# Tuning a minibinder against a mycobacterial cupin

The target is a cupin type-2 domain-containing protein from Mycobacterium. Its binding site lies mostly on beta strands, a hydrophobic surface bordered by charged side chains.

Target sequence: MEAGMPDQELAQYGGGVAAIDVVMETPDLRVSRFTLAPHGVLPWHLHSQIVDYFVGITGNVEVETRDPVERIELAPGVEFRVRPGRPHVVRNNGAELATYLIVQGVGAYDRIPAPPTDEV

Starting minibinder, 66 residues: MSEEEKERRRRDFELLKEIMRRMREWRKNNPGEDDEVIERMLKRLAEYLAENGEGLEEIIEILRER

Structure prediction before any mutation:
């Protein structure tokens, strides 16, 4: 993960993320503010080593997980944590921009696609 | 560093300290959840703030709060 390169990260989300504002970053921890476009989606993925710690800021961002299945609205001030290995998706189901804070770490960052499957 | 960059950095430091407070409060109310990983997050955040010369006494206070 390279500091100061949010444009490349934005491109990988296909327009679902309108902005990423990196608050701080070390080799093994990042704190950033994500702004999701209306109806924007960060596709299903998981991290093998790090925890995602979410805090809602504006709007209602939804985080959905598997293993186990949970659905959480990140209303302003609401916190949610996703352990390593848990598939999750982040959605702005609304028609306006929505923002959340995310702390990712401590550990080697990866992002492993975990798309929904059509089989068991 | 520019005046705007200094101001942004101070706002970012206040945000990071608030995140640390929220993390410690969460751990107190949810014992057993990823304790080691969250504690490492707190340590890394504290180290980052201390290395950047901001509020060492306040950082220590945050780490001691219950």
């Amino acid at each position: 993960m390279e500091a100061g390169m949010p444009d490349q990260e934005l491109a990988q989300y296909g327009g679902g993320v309108a902005a990423i504002d990196v608050v701080m970053e070390t080799p093994d921890l990042r704190v950033s503010r994500f702004t999701l476009a209306p109806h924007g989606v960060l596709p299903w993925h998981l991290h093998s080593q790090i925890v995602d710690y979410f805090v809602g800021i504006t709007g209602n961002v939804e985080v959905e997980t598997r293993d186990p299945v949970e659905r959480i609205e990140l209303a302003p001030g609401v916190e949610f944590r996703v352990r390593p290995g848990r598939p999750h998706v982040v959605r702005n189901n609304g028609a306006e921009l929505a923002t959340y804070l995310i702390v990712q770490g401590v550990g080697a960052y990866d992002r492993i696609p975990a798309p929904p499957t059509d089989e068991v | 560093m520019s005046e705007e960059e200094k101001e942004r950095r101070r706002r970012d430091f206040e945000l990071l300290k608030e995140i640390m407070r929220r993390m410690r409060e969460w751990r107190k109310n949810n014992p057993g959840e990823d304790d080691e990983v969250i504690e490492r997050m707190l340590k890394r955040l504290a180290e980052y703030l201390a290395e950047n010369g901001e509020g060492l006494e306040e950082i220590i206070e945050i780490l001691r709060e219950r």

The binder lays two helices across target residues including V23, M24, L29, V51, Y53, L101 and V103, with salt bridges to target D28, E79 and R83.

Each step applies several swaps together to the running best. All structures and changes in binding here are predictions, not measurements. Target residues are always labelled as such, and the rest belong to the binder.

## Step 1: D12N and L45I

With D12N and L45I, predicted association is favored over the starting design. N12 sheds a negative charge and still touches target V23. In helix 2, position 45 shifts from target L29 to target M24, while R44 gains contact with target V106. Either swap could be responsible, and both carry forward.

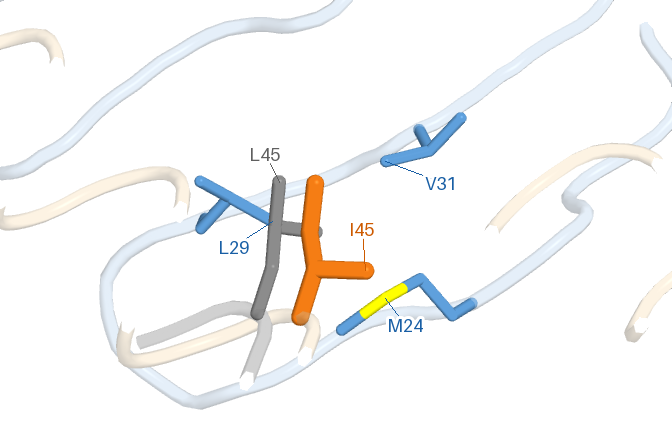
L45I beside target M24, L29 and V31, with the old side chain gray, the new one orange and target residues blue. The close-ups each come from a single predicted structure, whose polar contacts are dashed; only those that persist from model to model count as bonds in the text.

## Step 2: E33R and Y48H

Checked computationally, E33R with Y48H looks like a downgrade. In the binder's loop, E33 forms a salt bridge with target R83, and arginine replaces that pairing with two nearby positive charges, a plausible penalty. H48 still meets target M24. Neither swap is kept.

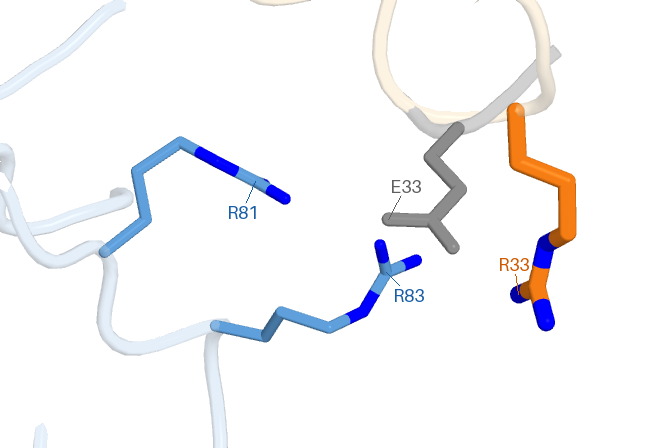
E33R near target R81 and R83.

## Step 3: N12Y, L15F and L16M

After N12Y, L15F and L16M, predicted affinity falls far below the running best. The original helix 1 residues together cover target V23, M24, V31 and L101. The variant cannot be placed reliably, so crowding by the two new rings is only a guess.

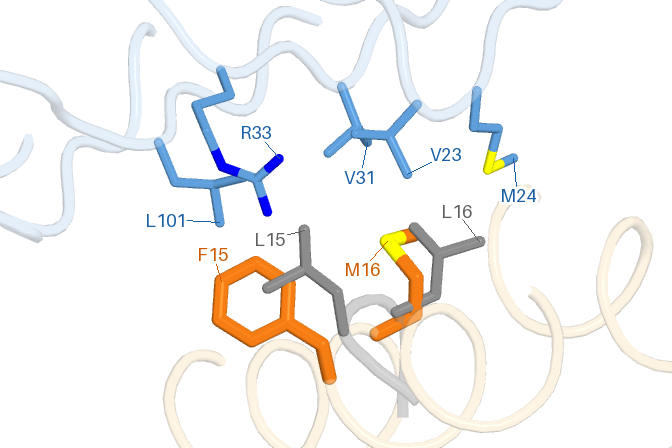
L16M and L15F with target V23, M24, V31, R33 and L101.

## Step 4: L15F and M41R

For the binder carrying L15F and M41R, modelled association is strongly disfavored. M41 reaches from helix 2 to target L29, V51, Y53, V103 and G105. No dependable binding arrangement emerges for the variant. Burying a charge in that nonpolar patch is probably costly, though F15 may contribute.

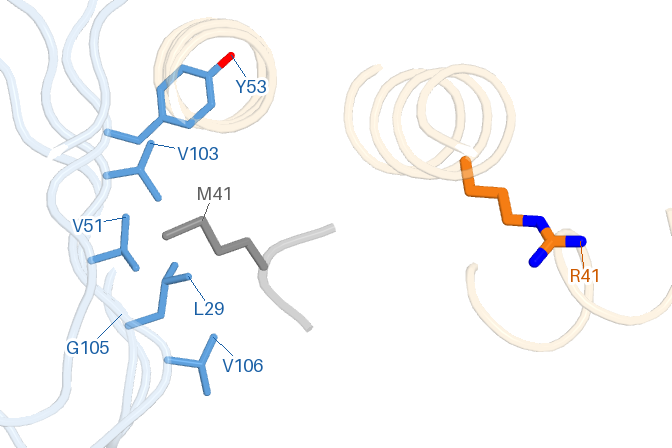
M41R overlaid on the earlier design's pose, with target L29, V51, Y53, V103, G105 and V106.

## Step 5: N12D, I19L and I45L

In the model, N12D, I19L and I45L look like a downgrade. This undoes step 1 and adds L19, which touches target V31 and V103 as well as L101. D12 forms a salt bridge with target R33, and L45 regains target L29 while M41 loses it. These mostly added contacts don't explain the decline.

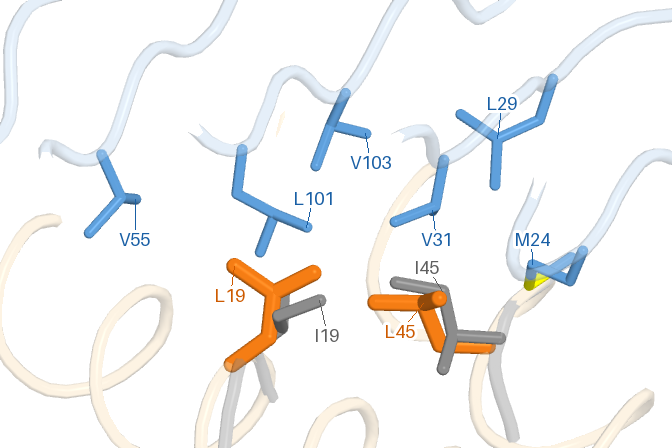
I19L and I45L among target M24, L29, V31, V55, L101 and V103.

## Step 6: R22M, E33F and M41R

With R22M, E33F and M41R, expected affinity drops sharply. Methionine cannot reproduce R22's salt bridge to target E79 or its hydrogen bond to the backbone of target G77. E33's charge also goes, and arginine again replaces M41. Any of these could matter, and the variant's placement is unresolved.

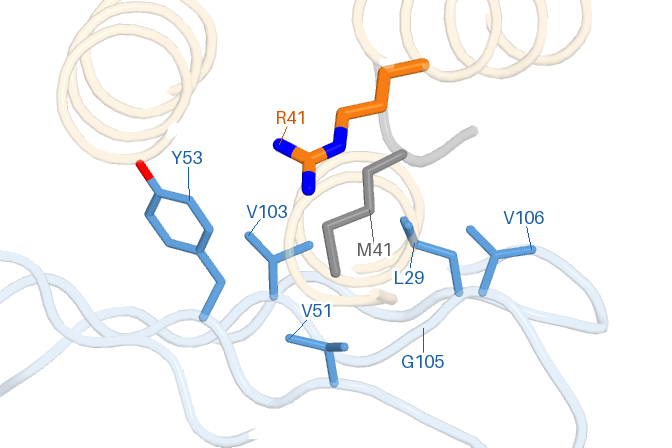
M41R superimposed on the earlier design's pose, beside target L29, V51, Y53, V103, G105 and V106.

## Step 7: L16M, W26Y and M41Q

Computed association with L16M, W26Y and M41Q is heavily disfavored relative to the running best. M16 keeps leucine's partners, but Y26 loses target Y53 and E79, retaining only target R81. Q41 hydrogen-bonds to the backbone of target G105 while giving up target V51 and Y53, and D34 loses its salt bridge to target R81. The new bond probably cannot repay those losses.

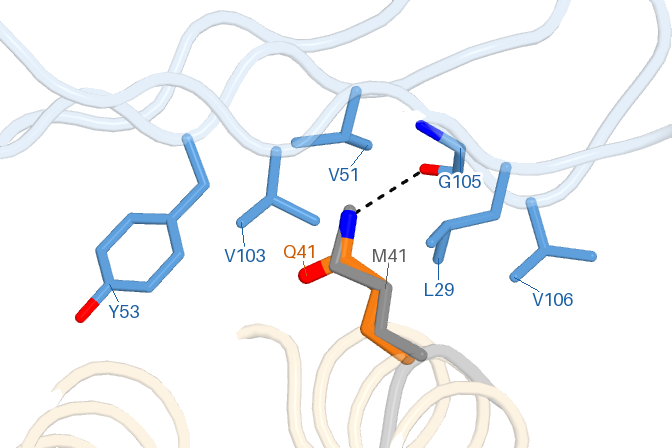
M41Q with target L29, V51, Y53, V103, G105 and V106.

## Step 8: N12V and L16F

Checked in silico, N12V with L16F looks like a major downgrade. L16 nestles against target V23, M24 and V31, where a rigid ring may fit poorly. With no trustworthy model of the new complex, that remains an inference.

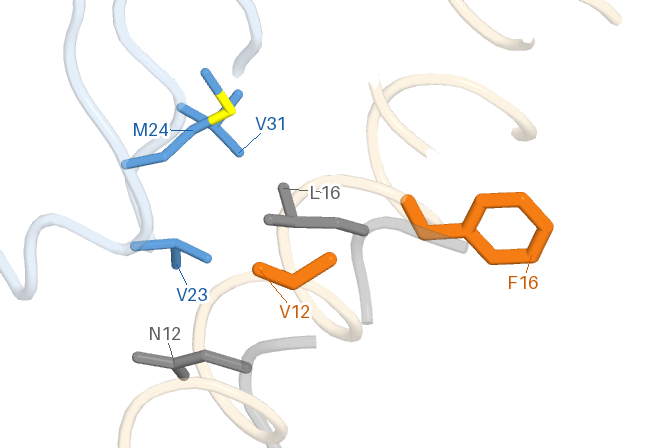
L16F and N12V laid onto the earlier design's pose, with target V23, M24 and V31.

## Step 9: E33K and Y48L

Predicted affinity is greatly diminished by E33K and Y48L. As in step 2, the charge facing target R83 is reversed and the tyrosine on target M24 is replaced. Repulsion and poorer packing are both plausible, but the new contacts are uncertain.

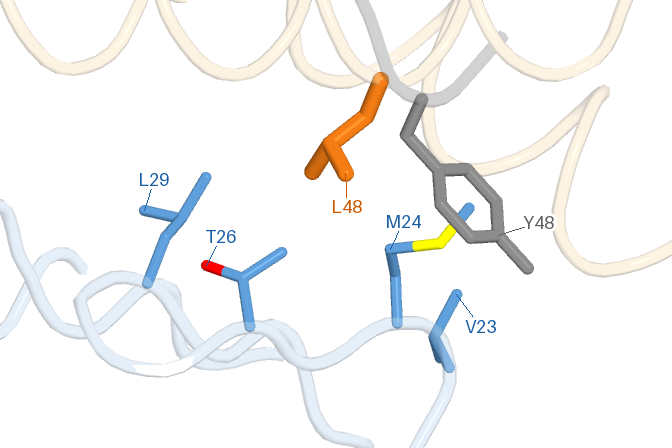
Y48L near target V23, M24, T26 and L29.

## Step 10: R22G, R44K and I45L

For R22G, R44K and I45L, predicted association is far less favorable, and no clear binding position emerges. Glycine removes the side chain that holds target G77 and E79, and it tends to destabilize helices. Lysine keeps R44's charge but may not reproduce its pairing with target D28.

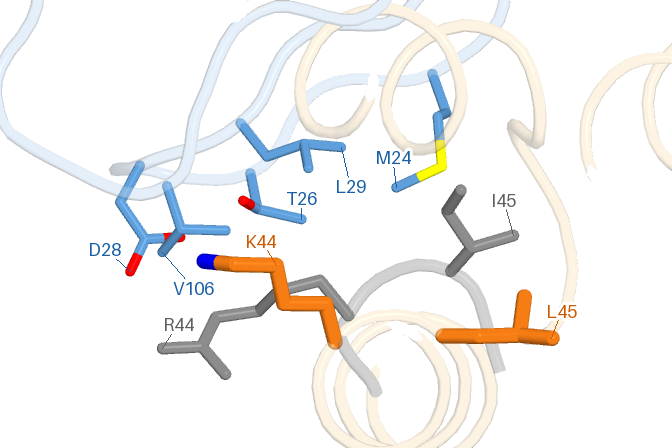
R44K and I45L on the earlier design's pose, with target M24, T26, D28, L29 and V106.

## Step 11: M23I, R40Y and Y48F

When modelled, M23I, R40Y and Y48F look like a large downgrade. I23 keeps target Y53 but loses target V103. Y40 and F48 retain target V106 and M24, respectively, although R44 slips off target V106. Such modest changes don't fully explain the size of the drop.

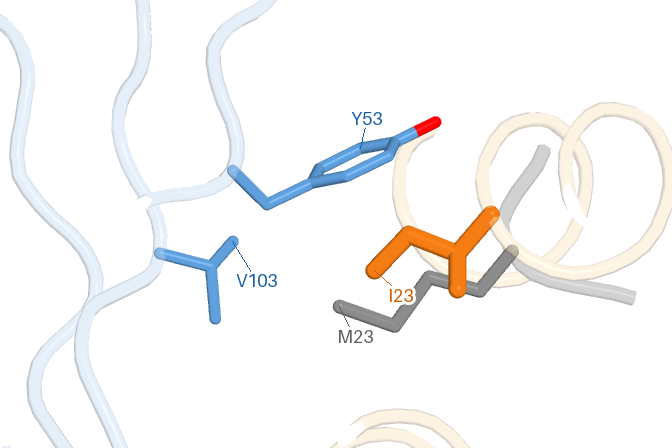
M23I beside target Y53 and V103.

## Step 12: I19L, W26F and R40K

With I19L, W26F and R40K, predicted affinity is roughly retained. L19 adds target V31 and V103, while M23 loses target V103. F26 holds target Y53 and R81 but not E79, and K40 stays on target V106. Gains and losses may cancel, and the step 1 design remains the running best.

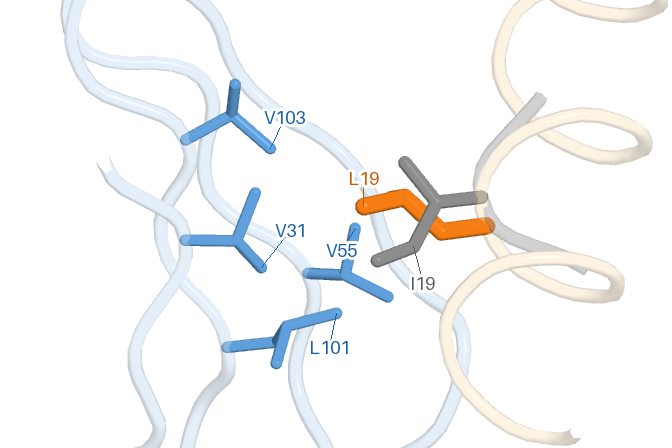
I19L with target V31, V55, L101 and V103.

## Step 13: I19V, R22K and R44Y

The binder carrying I19V, R22K and R44Y is predicted to associate much less favorably. V19 still touches target L101, and K22 preserves the links to target G77 and E79. Y44 trades the salt bridge with target D28 for a hydrogen bond, making the lost charge a reasonable suspect, though it isn't tested alone.

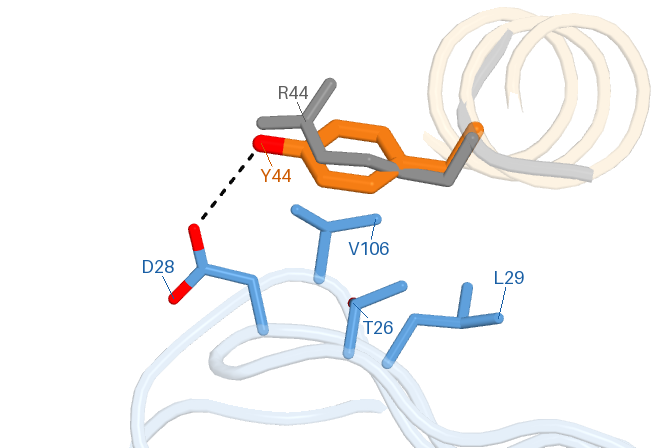
R44Y near target T26, D28, L29 and V106.

## Step 14: L15F and I38M

By computation, L15F with I38M looks like a downgrade. L15 rests on target V23 and L101, whereas F15 only grazes target R33, suggesting that the ring cannot use leucine's niche. M38 keeps the contact with target Y53, and M23 loses target V103.

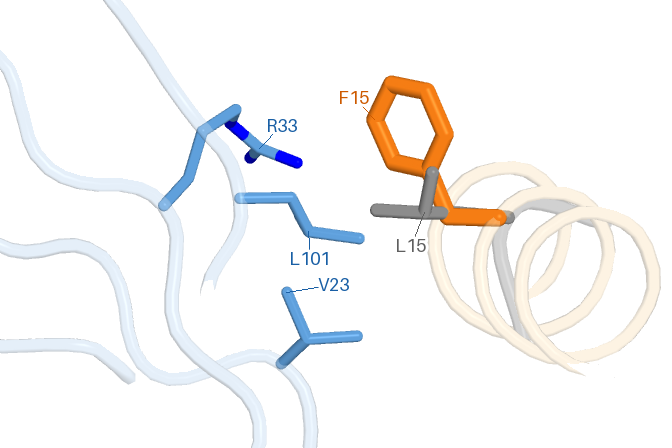
L15F beside target V23, R33 and L101.

## Step 15: L15I, M23L and N29R

With L15I, M23L and N29R, predicted affinity improves over the running best. I15 preserves the contacts with target V23 and L101. L23 keeps target Y53 and gives up target V103, which I19 picks up. N29 has no steady partner, but R29 forms a salt bridge with target E79.

That bridge may help outweigh the contacts lost between I38 and target Y53 and between M41 and target L29, although no single swap can take the credit. All three join the running best.

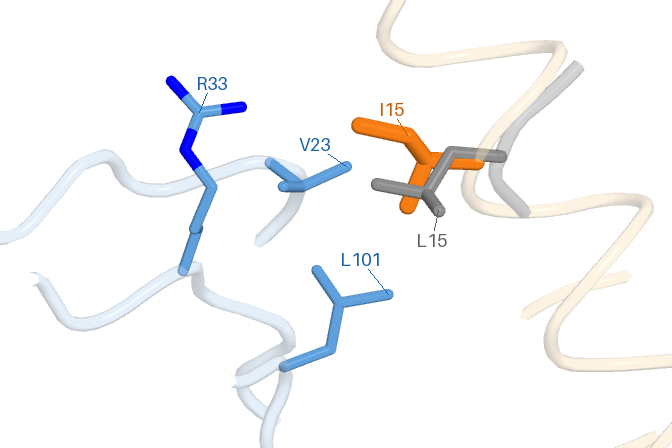
L15I beside target V23, R33 and L101.

## Step 16: L23Y, V37H and Y48I

For L23Y, V37H and Y48I, modelled association is strongly disfavored relative to the new running best. Y23 leaves target Y53 and merely brushes target R81, while W26 loses target Y53 and E79, so the bulkier residue may disturb its neighbor. H37 and I48 keep their partners and add target P84 and T26, respectively, but L16 loses target V23.

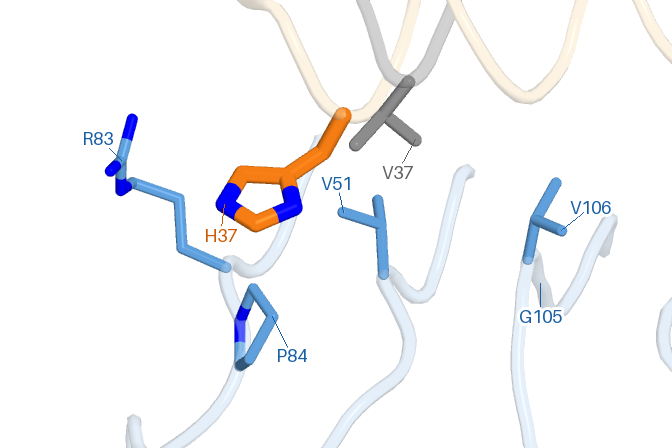
V37H with target V51, R83, P84, G105 and V106.

## Step 17: L16Y, R29I and E33F

Checked computationally, L16Y, R29I and E33F look like a severe downgrade. The swaps remove the charges that pair R29 with target E79 and, in this running best, E33 with target R81. They also put a ring at position 16 again. The binder's placement is too uncertain to show which matters.

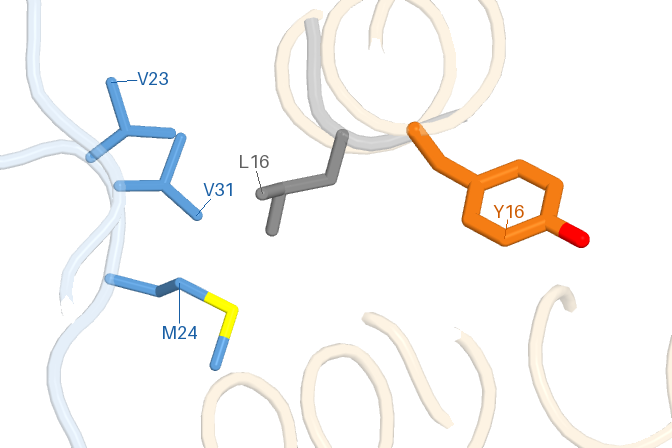
L16Y overlaid on the earlier design's pose, with target V23, M24 and V31.

## Step 18: R11Q and M41S

Expected affinity is diminished by R11Q and M41S. Q11 removes a positive charge near target R33, which in principle should help. But small, polar S41 loses methionine's hold on target V51, V103 and G105 and only skims target L29 and V106, probably the larger effect.

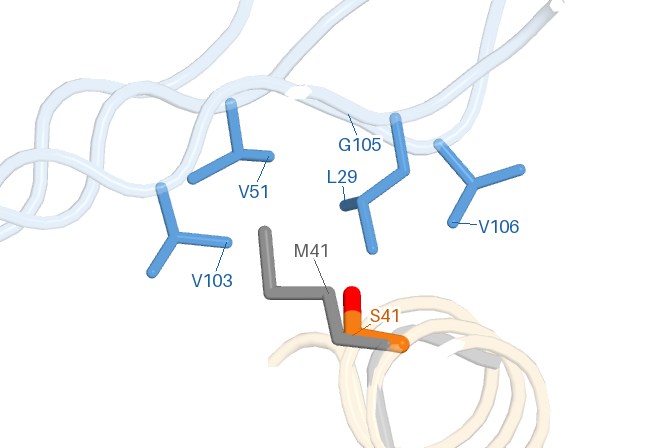
M41S among target L29, V51, V103, G105 and V106.

## Step 19: R22Q, R44Y and Y48S

With R22Q, R44Y and Y48S, predicted association is far less favorable than for the running best. The arginines paired with target E79 and D28 become neutral residues, and the ring on target M24 disappears. These losses likely compound, though there is no reliable complex to inspect.

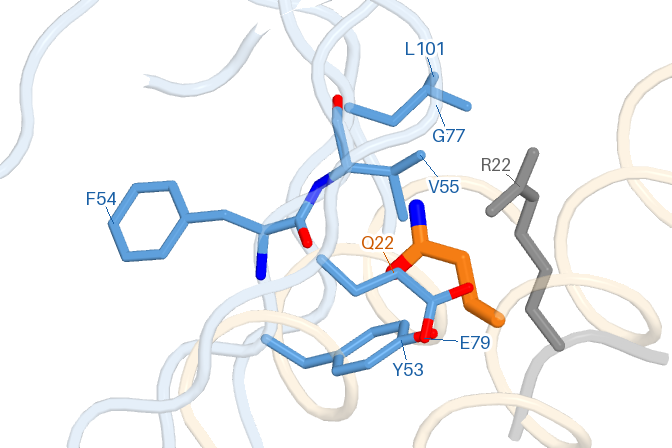
R22Q laid onto the earlier design's pose, with target Y53, F54, V55, G77, E79 and L101.

## The final design

The overall best comes from step 15 and carries D12N, L15I, M23L, N29R and L45I. It is predicted to bind far better than the start, with a confidently modelled interface.

Final sequence: MSEEEKERRRRNFEILKEIMRRLREWRKRNPGEDDEVIERMLKRIAEYLAENGEGLEEIIEILRER

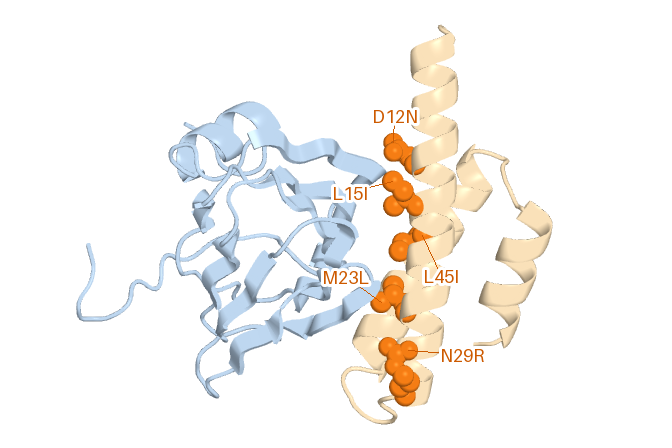
The final complex, with the target pale blue, the binder pale orange and side chains that differ from the start as orange spheres.

## What this target wants from a binder

The predictions favor aliphatic side chains across the middle of the site. I15, L16 and I19 cover target V23, M24, V31, L101 and V103, while L23 meets target Y53. On helix 2, V37 and M41 share target V51, with M41 extending to target V103 and G105, and I45 rests on target M24. Aromatics have specific places: Y48 on target M24, and W26 against target Y53 and R81, where phenylalanine also appears tolerated.

Around that core, the predictions favor complementary charges: R22 and R29 for target E79, R44 for target D28, and the acidic loop residues E33 and D34 for target R81 and R83.

They disfavor designs with rings at 15, 16 or 23, polar or charged residues at 41, a positive or aromatic residue at 33, or replacements for R22, R44 and Y48. Because the swaps always come in groups, these are patterns across variants, and the cost of any one swap remains uncertain.